A binder for this site on a Thermanaerovibrio RNA-binding protein faced a mixed chemical problem: greasy side chains lay beside acidic ones, and glycine-rich stretches offered little but backbone. Covering such a surface displaces water from polar groups as well as nonpolar ones.

Target sequence: MGGLGEDVFVPGRLVWVKRGACAGRWCVVLGRDLDGRVLVADGDCRSVLRPKRKNPKHLQPSSVVIEEVARLVSGGGSLNDGRIVSLISTRVGTLGV

Starting antibody Fv: VH: QVQLQQPGADLVRPGVSVKLSCKASGYHFIVGFMNWVKQRPGQGLEWIGMILPASGQNRLSQKFKDKATLTVDKSSSTAYMQLSSPTSEDSAVYYCARMSLRSFYLDYWGQGTLVTVSA VL: DIVLTQSPASLTVSLGQRATISCRASKSLYYRRNNYLEWYQQKPGQPPKLLIYRASNLESGIPARFSGSGSRTDFTLTINPVEADDVATYYCQQFYTTLLTFGGGTKLEIK

The predicted pose of the binder on its target:
Amino acid sequence: MGGLGEDVFVPGRLVWVKRGACAGRWCVVLGRDLDGRVLVADGDCRSVLRPKRKNPKHLQPSSVVIEEVARLVSGGGSLNDGRIVSLISTRVGTLGV
Amino acid sequence: QVQLQQPGADLVRPGVSVKLSCKASGYHFIVGFMNWVKQRPGQGLEWIGMILPASGQNRLSQKFKDKATLTVDKSSSTAYMQLSSPTSEDSAVYYCARMSLRSFYLDYWGQGTLVTVSA
Amino acid sequence: DIVLTQSPASLTVSLGQRATISCRASKSLYYRRNNYLEWYQQKPGQPPKLLIYRASNLESGIPARFSGSGSRTDFTLTINPVEADDVATYYCQQFYTTLLTFGGGTKLEIK
């Protein structure tokens, strides 16, 4: 798993889904699996309890990392779908619109 | 607070498969690797393997490919390791340890289960 | 598999002195400005505890007298000054590949 720590698809990264399941939606990255697939959820199309494994080429990363997600993945606490929906909505609103 | 709960001991008959448990609390269980580590008395640490509960994806060290099976129960946040056909060589302490999907090191450890296989 | 060779197997030092423990990897652990090697401390009857991650980063709550150094294949854990609480076995560990391995351990004793 060398090199995973220098990846743009870090936990908390806000991403646009270009193709496949959940295409046309903003999702948050929860991490990468052993095959390098990116685990994503938005709390709606995909629950944080059942994230989708996406090919990274089907994702467009943004400059935003949602810090609450990053902390929960690396530390303690839990994520829920309602909170994720709210966090994504808030941060999408800040992406230059 | 992250906690990994393991039973303190398990007495096992040779040849009778045993399933060790590791109940996680205090974090989002499905998005962290659960690792298993063997330590025989007075010996070093041996990595057995790891499992990602989110997908069931796992890896086993070559030494344990035919000995250990890793599973999870997502609803109870519990990881399991089954030892097949136990022998005296399997008598050891078995630890579970968490690896977050951000940090990729073993930051939280269970207290270990002492498995004794009576000859 | 990546083999980690620790030396010495055991080490005896006086209180207040420096202890140095070596770990050599059979392949480089370096990728994109990081070395994927960890150091753990294990006291008798306890699970291992993380001390150092990615070769040189001190884990939260670990005293500053512990430090890690090295790169690629040669790594060092330094304890300076050694205190009585440091009696333990120390392990290096790599996760450069998805097949995690540990070093053989170094037992630290106080004379």

All structures and binding outcomes here were predicted by computer rather than measured. Numbering runs sequentially along each chain, not by an antibody scheme. Binder residues are marked heavy or light, and each mutant was compared with the working design, the best so far.

The first mutant combined heavy L52M and light T97M. The leucine had rested against target D33, while the threonine grazed target M1. With both mutations, the complex was predicted to be far less stable, and they were discarded. No reliable binding arrangement emerged, so neither could be singled out.

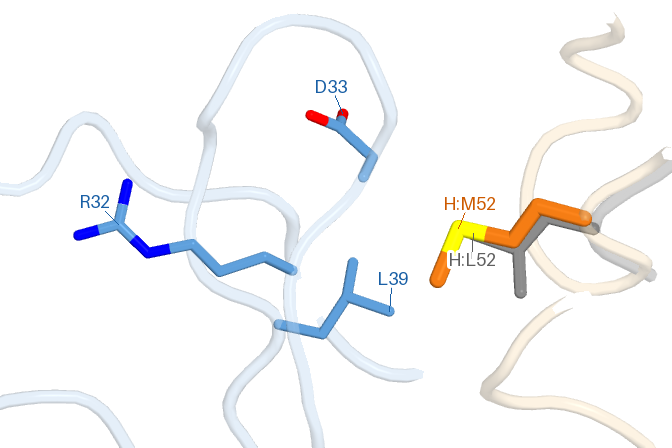
Heavy L52M near target R32, D33 and L39, with the old side chain gray, the new one orange and target residues blue. In every panel, a dashed line is a polar contact in that particular model; only those that persist from model to model count as bonds in the text.

Heavy F104V shrank a CDR-H3 side chain that lay against target L4. The computed outcome was essentially no change, and phenylalanine stayed. Valine still reached L4, which may have sufficed, although hydrogen bonds to target G75 and G77 disappeared elsewhere.

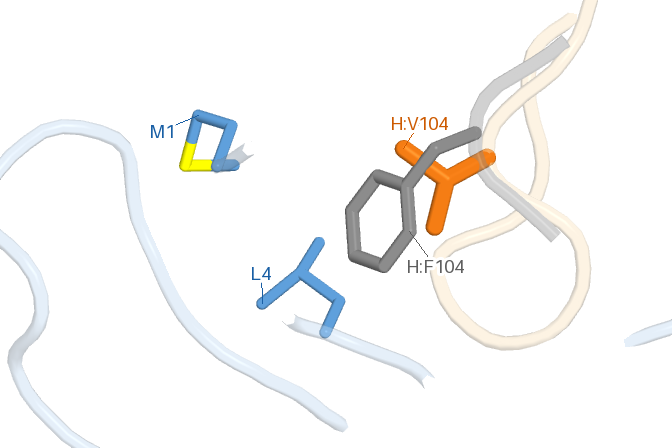
Heavy F104V beside target M1 and L4.

Heavy Q57T replaced a CDR-H2 glutamine that touched target D33 and L34 and hydrogen-bonded to D35 and the L34 backbone. Predicted recognition improved, and this became the working design. Threonine kept touching D33 and L34, and both it and heavy S55 now hydrogen-bonded to D33. Short hydroxyl side chains probably suited that carboxylate.

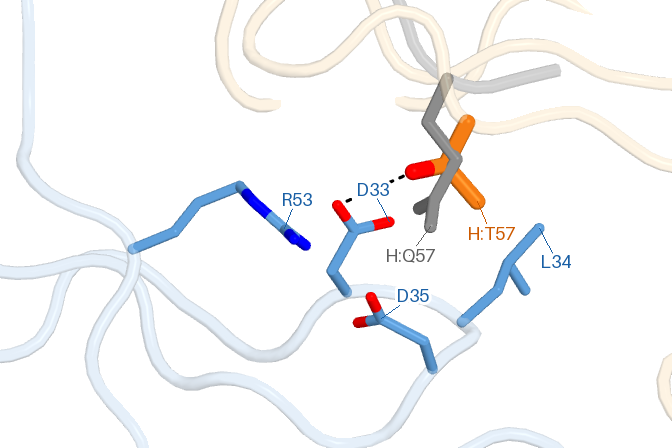
Heavy Q57T with target D33, L34, D35 and R53.

Heavy L52K and heavy R102E came together. The leucine had contacted target D33, and the arginine had touched target A70 and formed a salt bridge with E67. The pair seemed highly unfavorable to modelled binding and was dropped. No dependable structure resulted. Glutamate may have repelled target E67, but the lysine could also have been responsible.

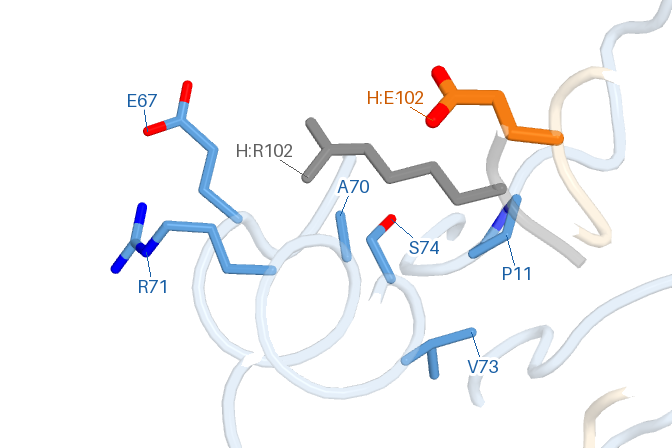
Heavy R102E among target P11, E67, A70 and S74.

Heavy I30L reshaped a CDR-H1 side chain lying against target L49 and P51. The binder was expected to bind much as before, so isoleucine remained. Leucine kept L49 but lost P51, while heavy R59 gained a possibly compensating hydrogen bond to the target L34 backbone.

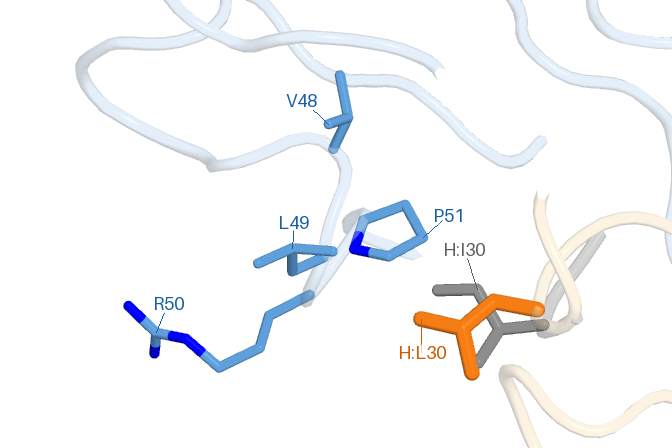
Heavy I30L beside target V48, L49, R50 and P51.

Heavy S55D changed the serine that hydrogen-bonded to target D33. Predicted binding decreased sharply, and serine was retained. The complex could not be modelled with confidence, but replacing a hydrogen-bond donor with a negative charge beside D33 likely caused repulsion.

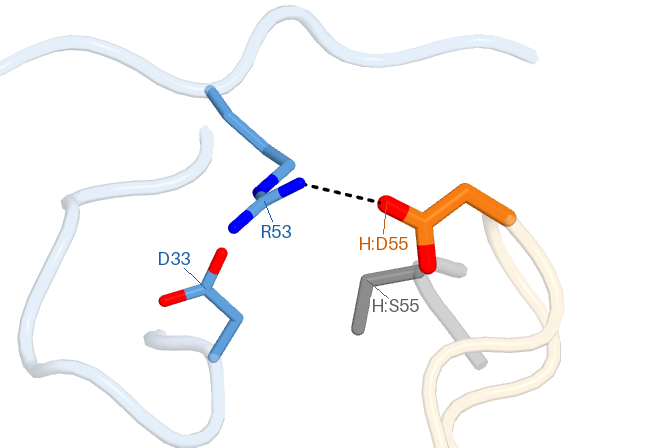
Heavy S55D near target D33 and R53.

Light F95S removed a CDR-L3 ring that had no consistent contact with the target. With serine there, the complex was predicted to be more stable, and the mutation joined the working design. Serine only brushed target M1 and G2, but heavy F33 and F104 now met M1, and heavy R59 hydrogen-bonded to the target L34 backbone. Removing bulk may have let the target's N-terminus settle between the antibody chains.

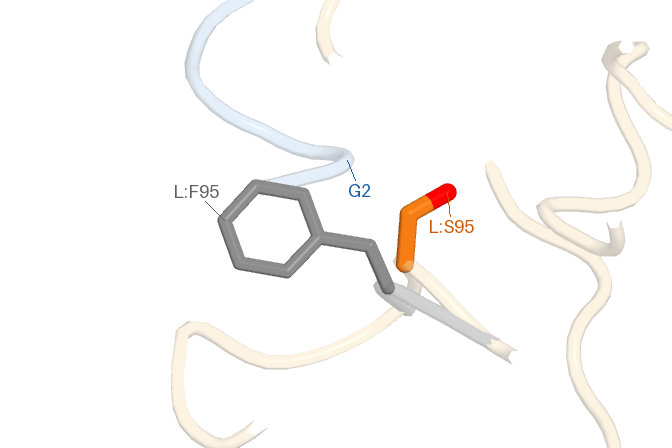
Light F95S near target G2.

Light R32N replaced a CDR-L1 arginine that touched target E6 and hydrogen-bonded to its backbone. The effect on computed engagement was negligible, and arginine stayed. Asparagine also touched and hydrogen-bonded to E6, suggesting that a positive charge was dispensable here.

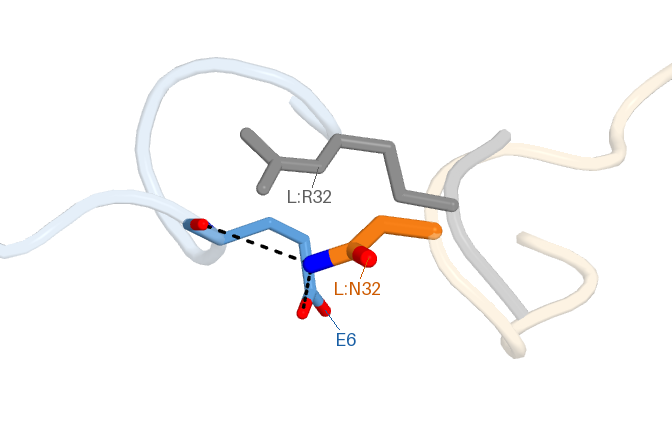
Light R32N beside target E6.

Heavy H28L altered a CDR-H1 residue that contacted target V48 and L79 and hydrogen-bonded to the V48 and G77 backbones. Predicted recognition continued almost unaltered, and histidine was kept. Leucine merely skimmed those residues and target L49, so the contacts did not explain the tolerance.

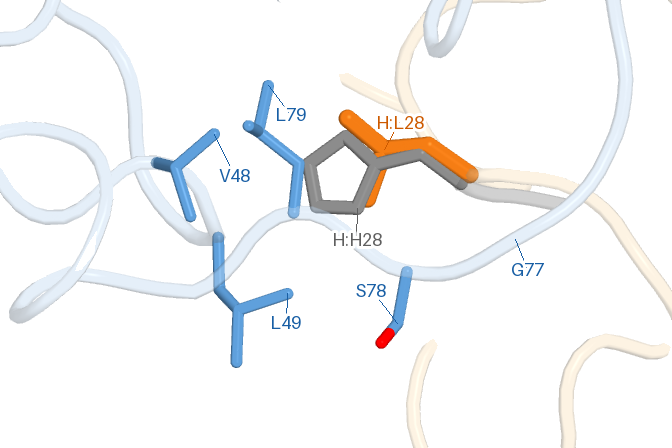
Heavy H28L among target V48, L49, G77 and L79.

The next mutant paired heavy G26S with heavy S100R. The glycine had shared a backbone hydrogen bond with target G77, and the serine had sat against target S74. Together they appeared unfavorable to predicted binding and were set aside. The new serine only grazed target G75 through G77, and arginine found no lasting partner. Contacts formed elsewhere with target V73 and L39, while some with M1, D33 and L34 vanished, suggesting a shifted fit.

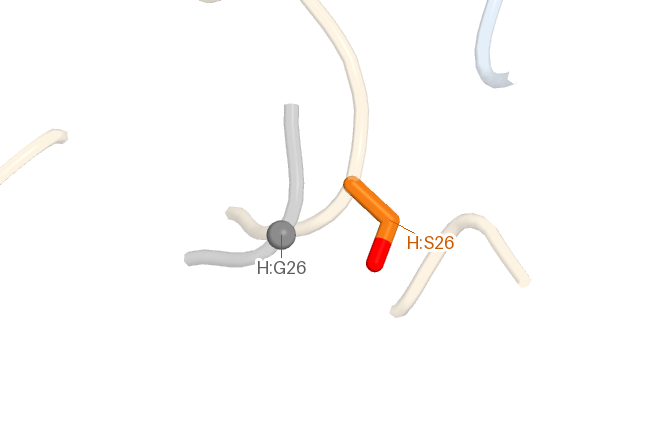
The site of heavy G26S.

Heavy F104L and heavy D107E changed a ring that touched target M1, L4 and G5 and an aspartate that brushed target S74. The mutant was expected to bind about as readily as before, and neither mutation was kept. Leucine held only L4, glutamate remained marginal, and heavy R98 gained a hydrogen bond to the target V73 backbone. As with valine, covering L4 seemed sufficient.

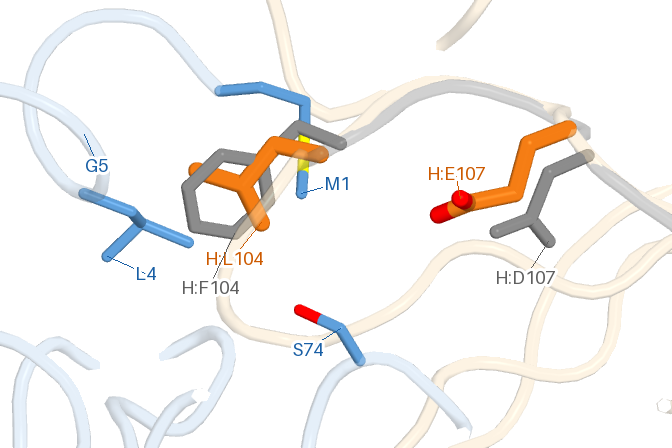
Heavy F104L and D107E with target M1, L4, G5 and S74.

Heavy R59H shortened a CDR-H2 side chain that lay along target L34 and hydrogen-bonded to its backbone. The computed change in binding was a large decrease, so arginine remained. Histidine preserved the touch but not the bond, probably lacking the reach.

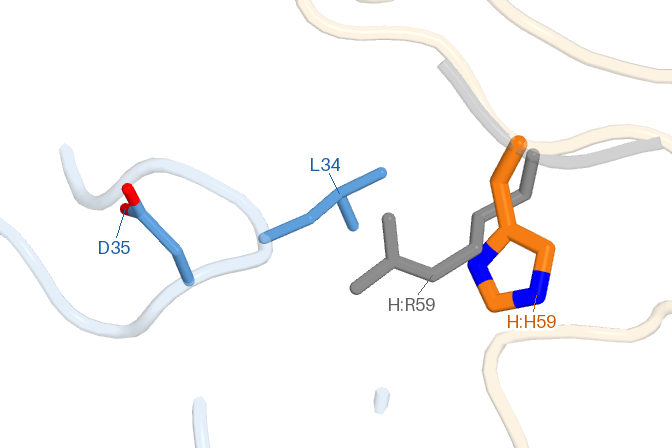
Heavy R59H beside target L34 and D35.

Heavy R98L replaced the CDR-H3 arginine that hydrogen-bonded to the backbone of target S74 and G75, at the end of a helix. With leucine, the modelled complex was less stable, and the mutant was rejected. Leucine made no persistent contact, and a new touch between heavy V2 and target G75 apparently could not compensate.

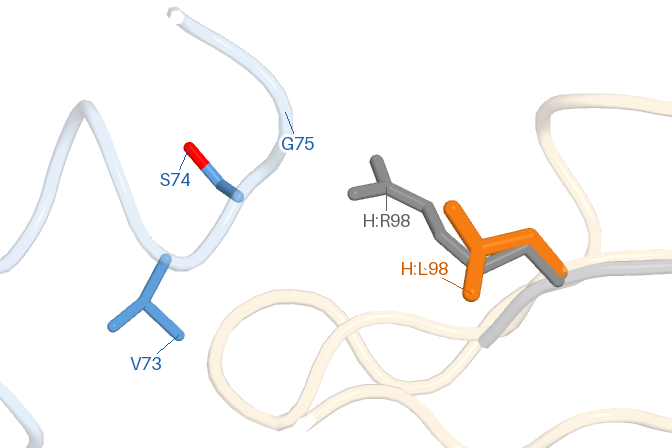
Heavy R98L near target V73, S74 and G75.

Heavy R98W exchanged the same backbone-binding arginine for a large ring. The predicted outcome for engagement was a loss, and arginine again stayed. Tryptophan leaned on target S74 and G75 without the hydrogen bonds. Both substitutions suggested that these backbone carbonyls needed well-placed donors more than nonpolar cover.

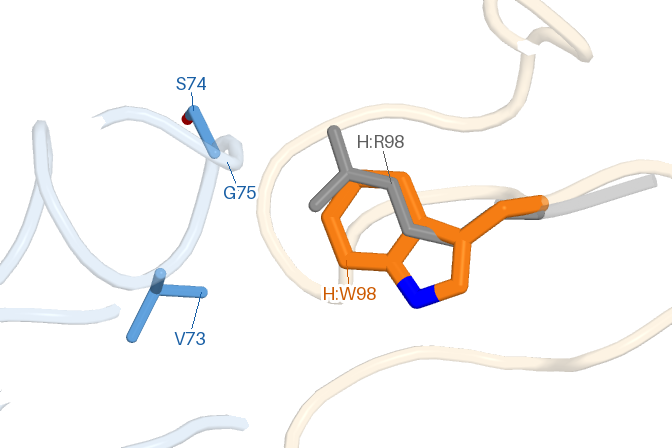
Heavy R98W near target V73, S74 and G75.

Heavy S100R returned alongside light S95A. The heavy serine had contacted target S74, and the light serine had grazed target M1 and G2. Predicted recognition deteriorated, leaving the working design unchanged. Arginine again lacked a steady partner, and alanine brushed only G2. The shift toward target V73 and L39 and away from M1 and L34 recurred, implicating the shared S100R, although it was never tested alone.

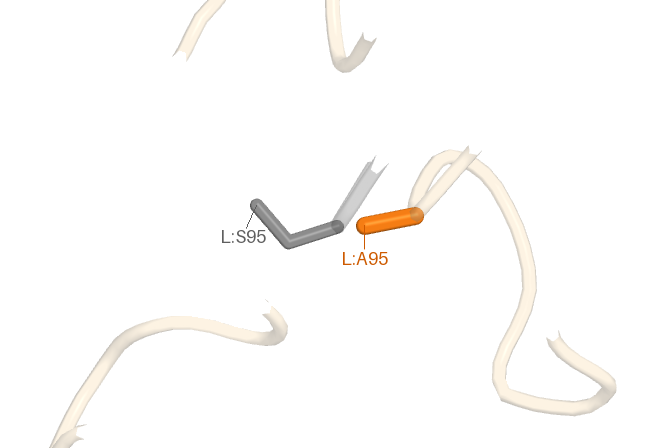
The site of light S95A.

Heavy S103N was combined with light Y36W. The serine had skimmed target S74, while the tyrosine had touched target G2 and E6 and hydrogen-bonded to E6. The pair appeared favorable to computed binding and entered the working design. Asparagine still only skimmed S74. Tryptophan covered G2 and E6 without the hydrogen bond, and light Y31 lost contact with E6. A broader ring may have fitted better against glycine, but the contacts neither explained the gain nor assigned it to one mutation.

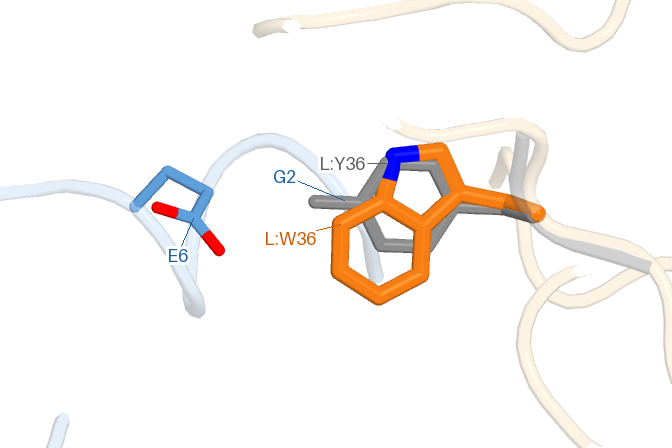
Light Y36W beside target G2 and E6.

Light S95N changed a serine that by now rested against target M1 and shared backbone hydrogen bonds with M1 and G2. The binder was predicted to bind much as before, and serine stayed. Asparagine retained only the bond to G2, consistent with this position accepting another residue smaller than phenylalanine.

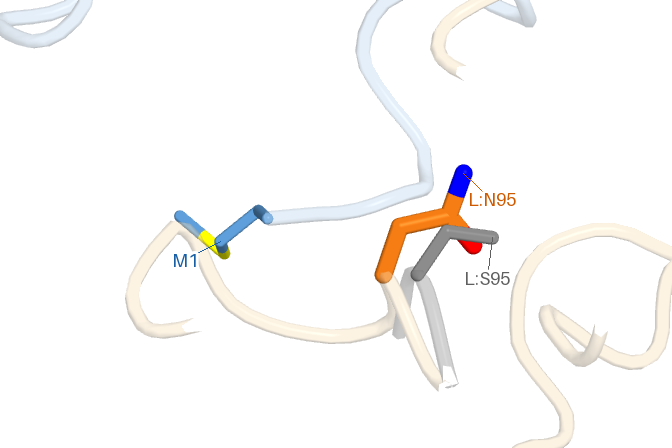
Light S95N beside target M1.

The best design overall carried heavy Q57T, heavy S103N, light Y36W and light F95S. It was predicted to bind far better than the start, with a confidently modelled interface.

Final sequence: VH: QVQLQQPGADLVRPGVSVKLSCKASGYHFIVGFMNWVKQRPGQGLEWIGMILPASGTNRLSQKFKDKATLTVDKSSSTAYMQLSSPTSEDSAVYYCARMSLRNFYLDYWGQGTLVTVSA VL: DIVLTQSPASLTVSLGQRATISCRASKSLYYRRNNWLEWYQQKPGQPPKLLIYRASNLESGIPARFSGSGSRTDFTLTINPVEADDVATYYCQQSYTTLLTFGGGTKLEIK

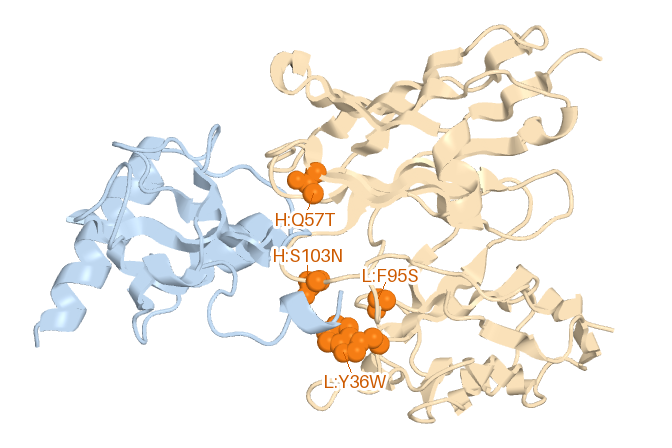
The final complex, with the target pale blue, the binder pale orange and side chains differing from the start as orange spheres.

For this target, the predictions favored hydrogen-bond donors around its D33 and L34: small hydroxyl side chains at heavy 55 and 57, and a long arginine at heavy 59. They also favored arginine at heavy 98 for the backbone of target S74 and G75. Around the target's N-terminus, they preferred a compact residue at light 95 and accepted several hydrophobic side chains at heavy 104, while light W36 and heavy N103 were supported only as a pair. Heavy 28, heavy 30 and light 32 tolerated the substitutions tried.

The predictions argued against an acid at heavy 55, a bulky ring at light 95 and the loss of either backbone-binding arginine. Less certainly, because those mutations came in pairs, they favored keeping leucine at heavy 52, a small residue at heavy 100 and arginine at heavy 102, opposite target E67.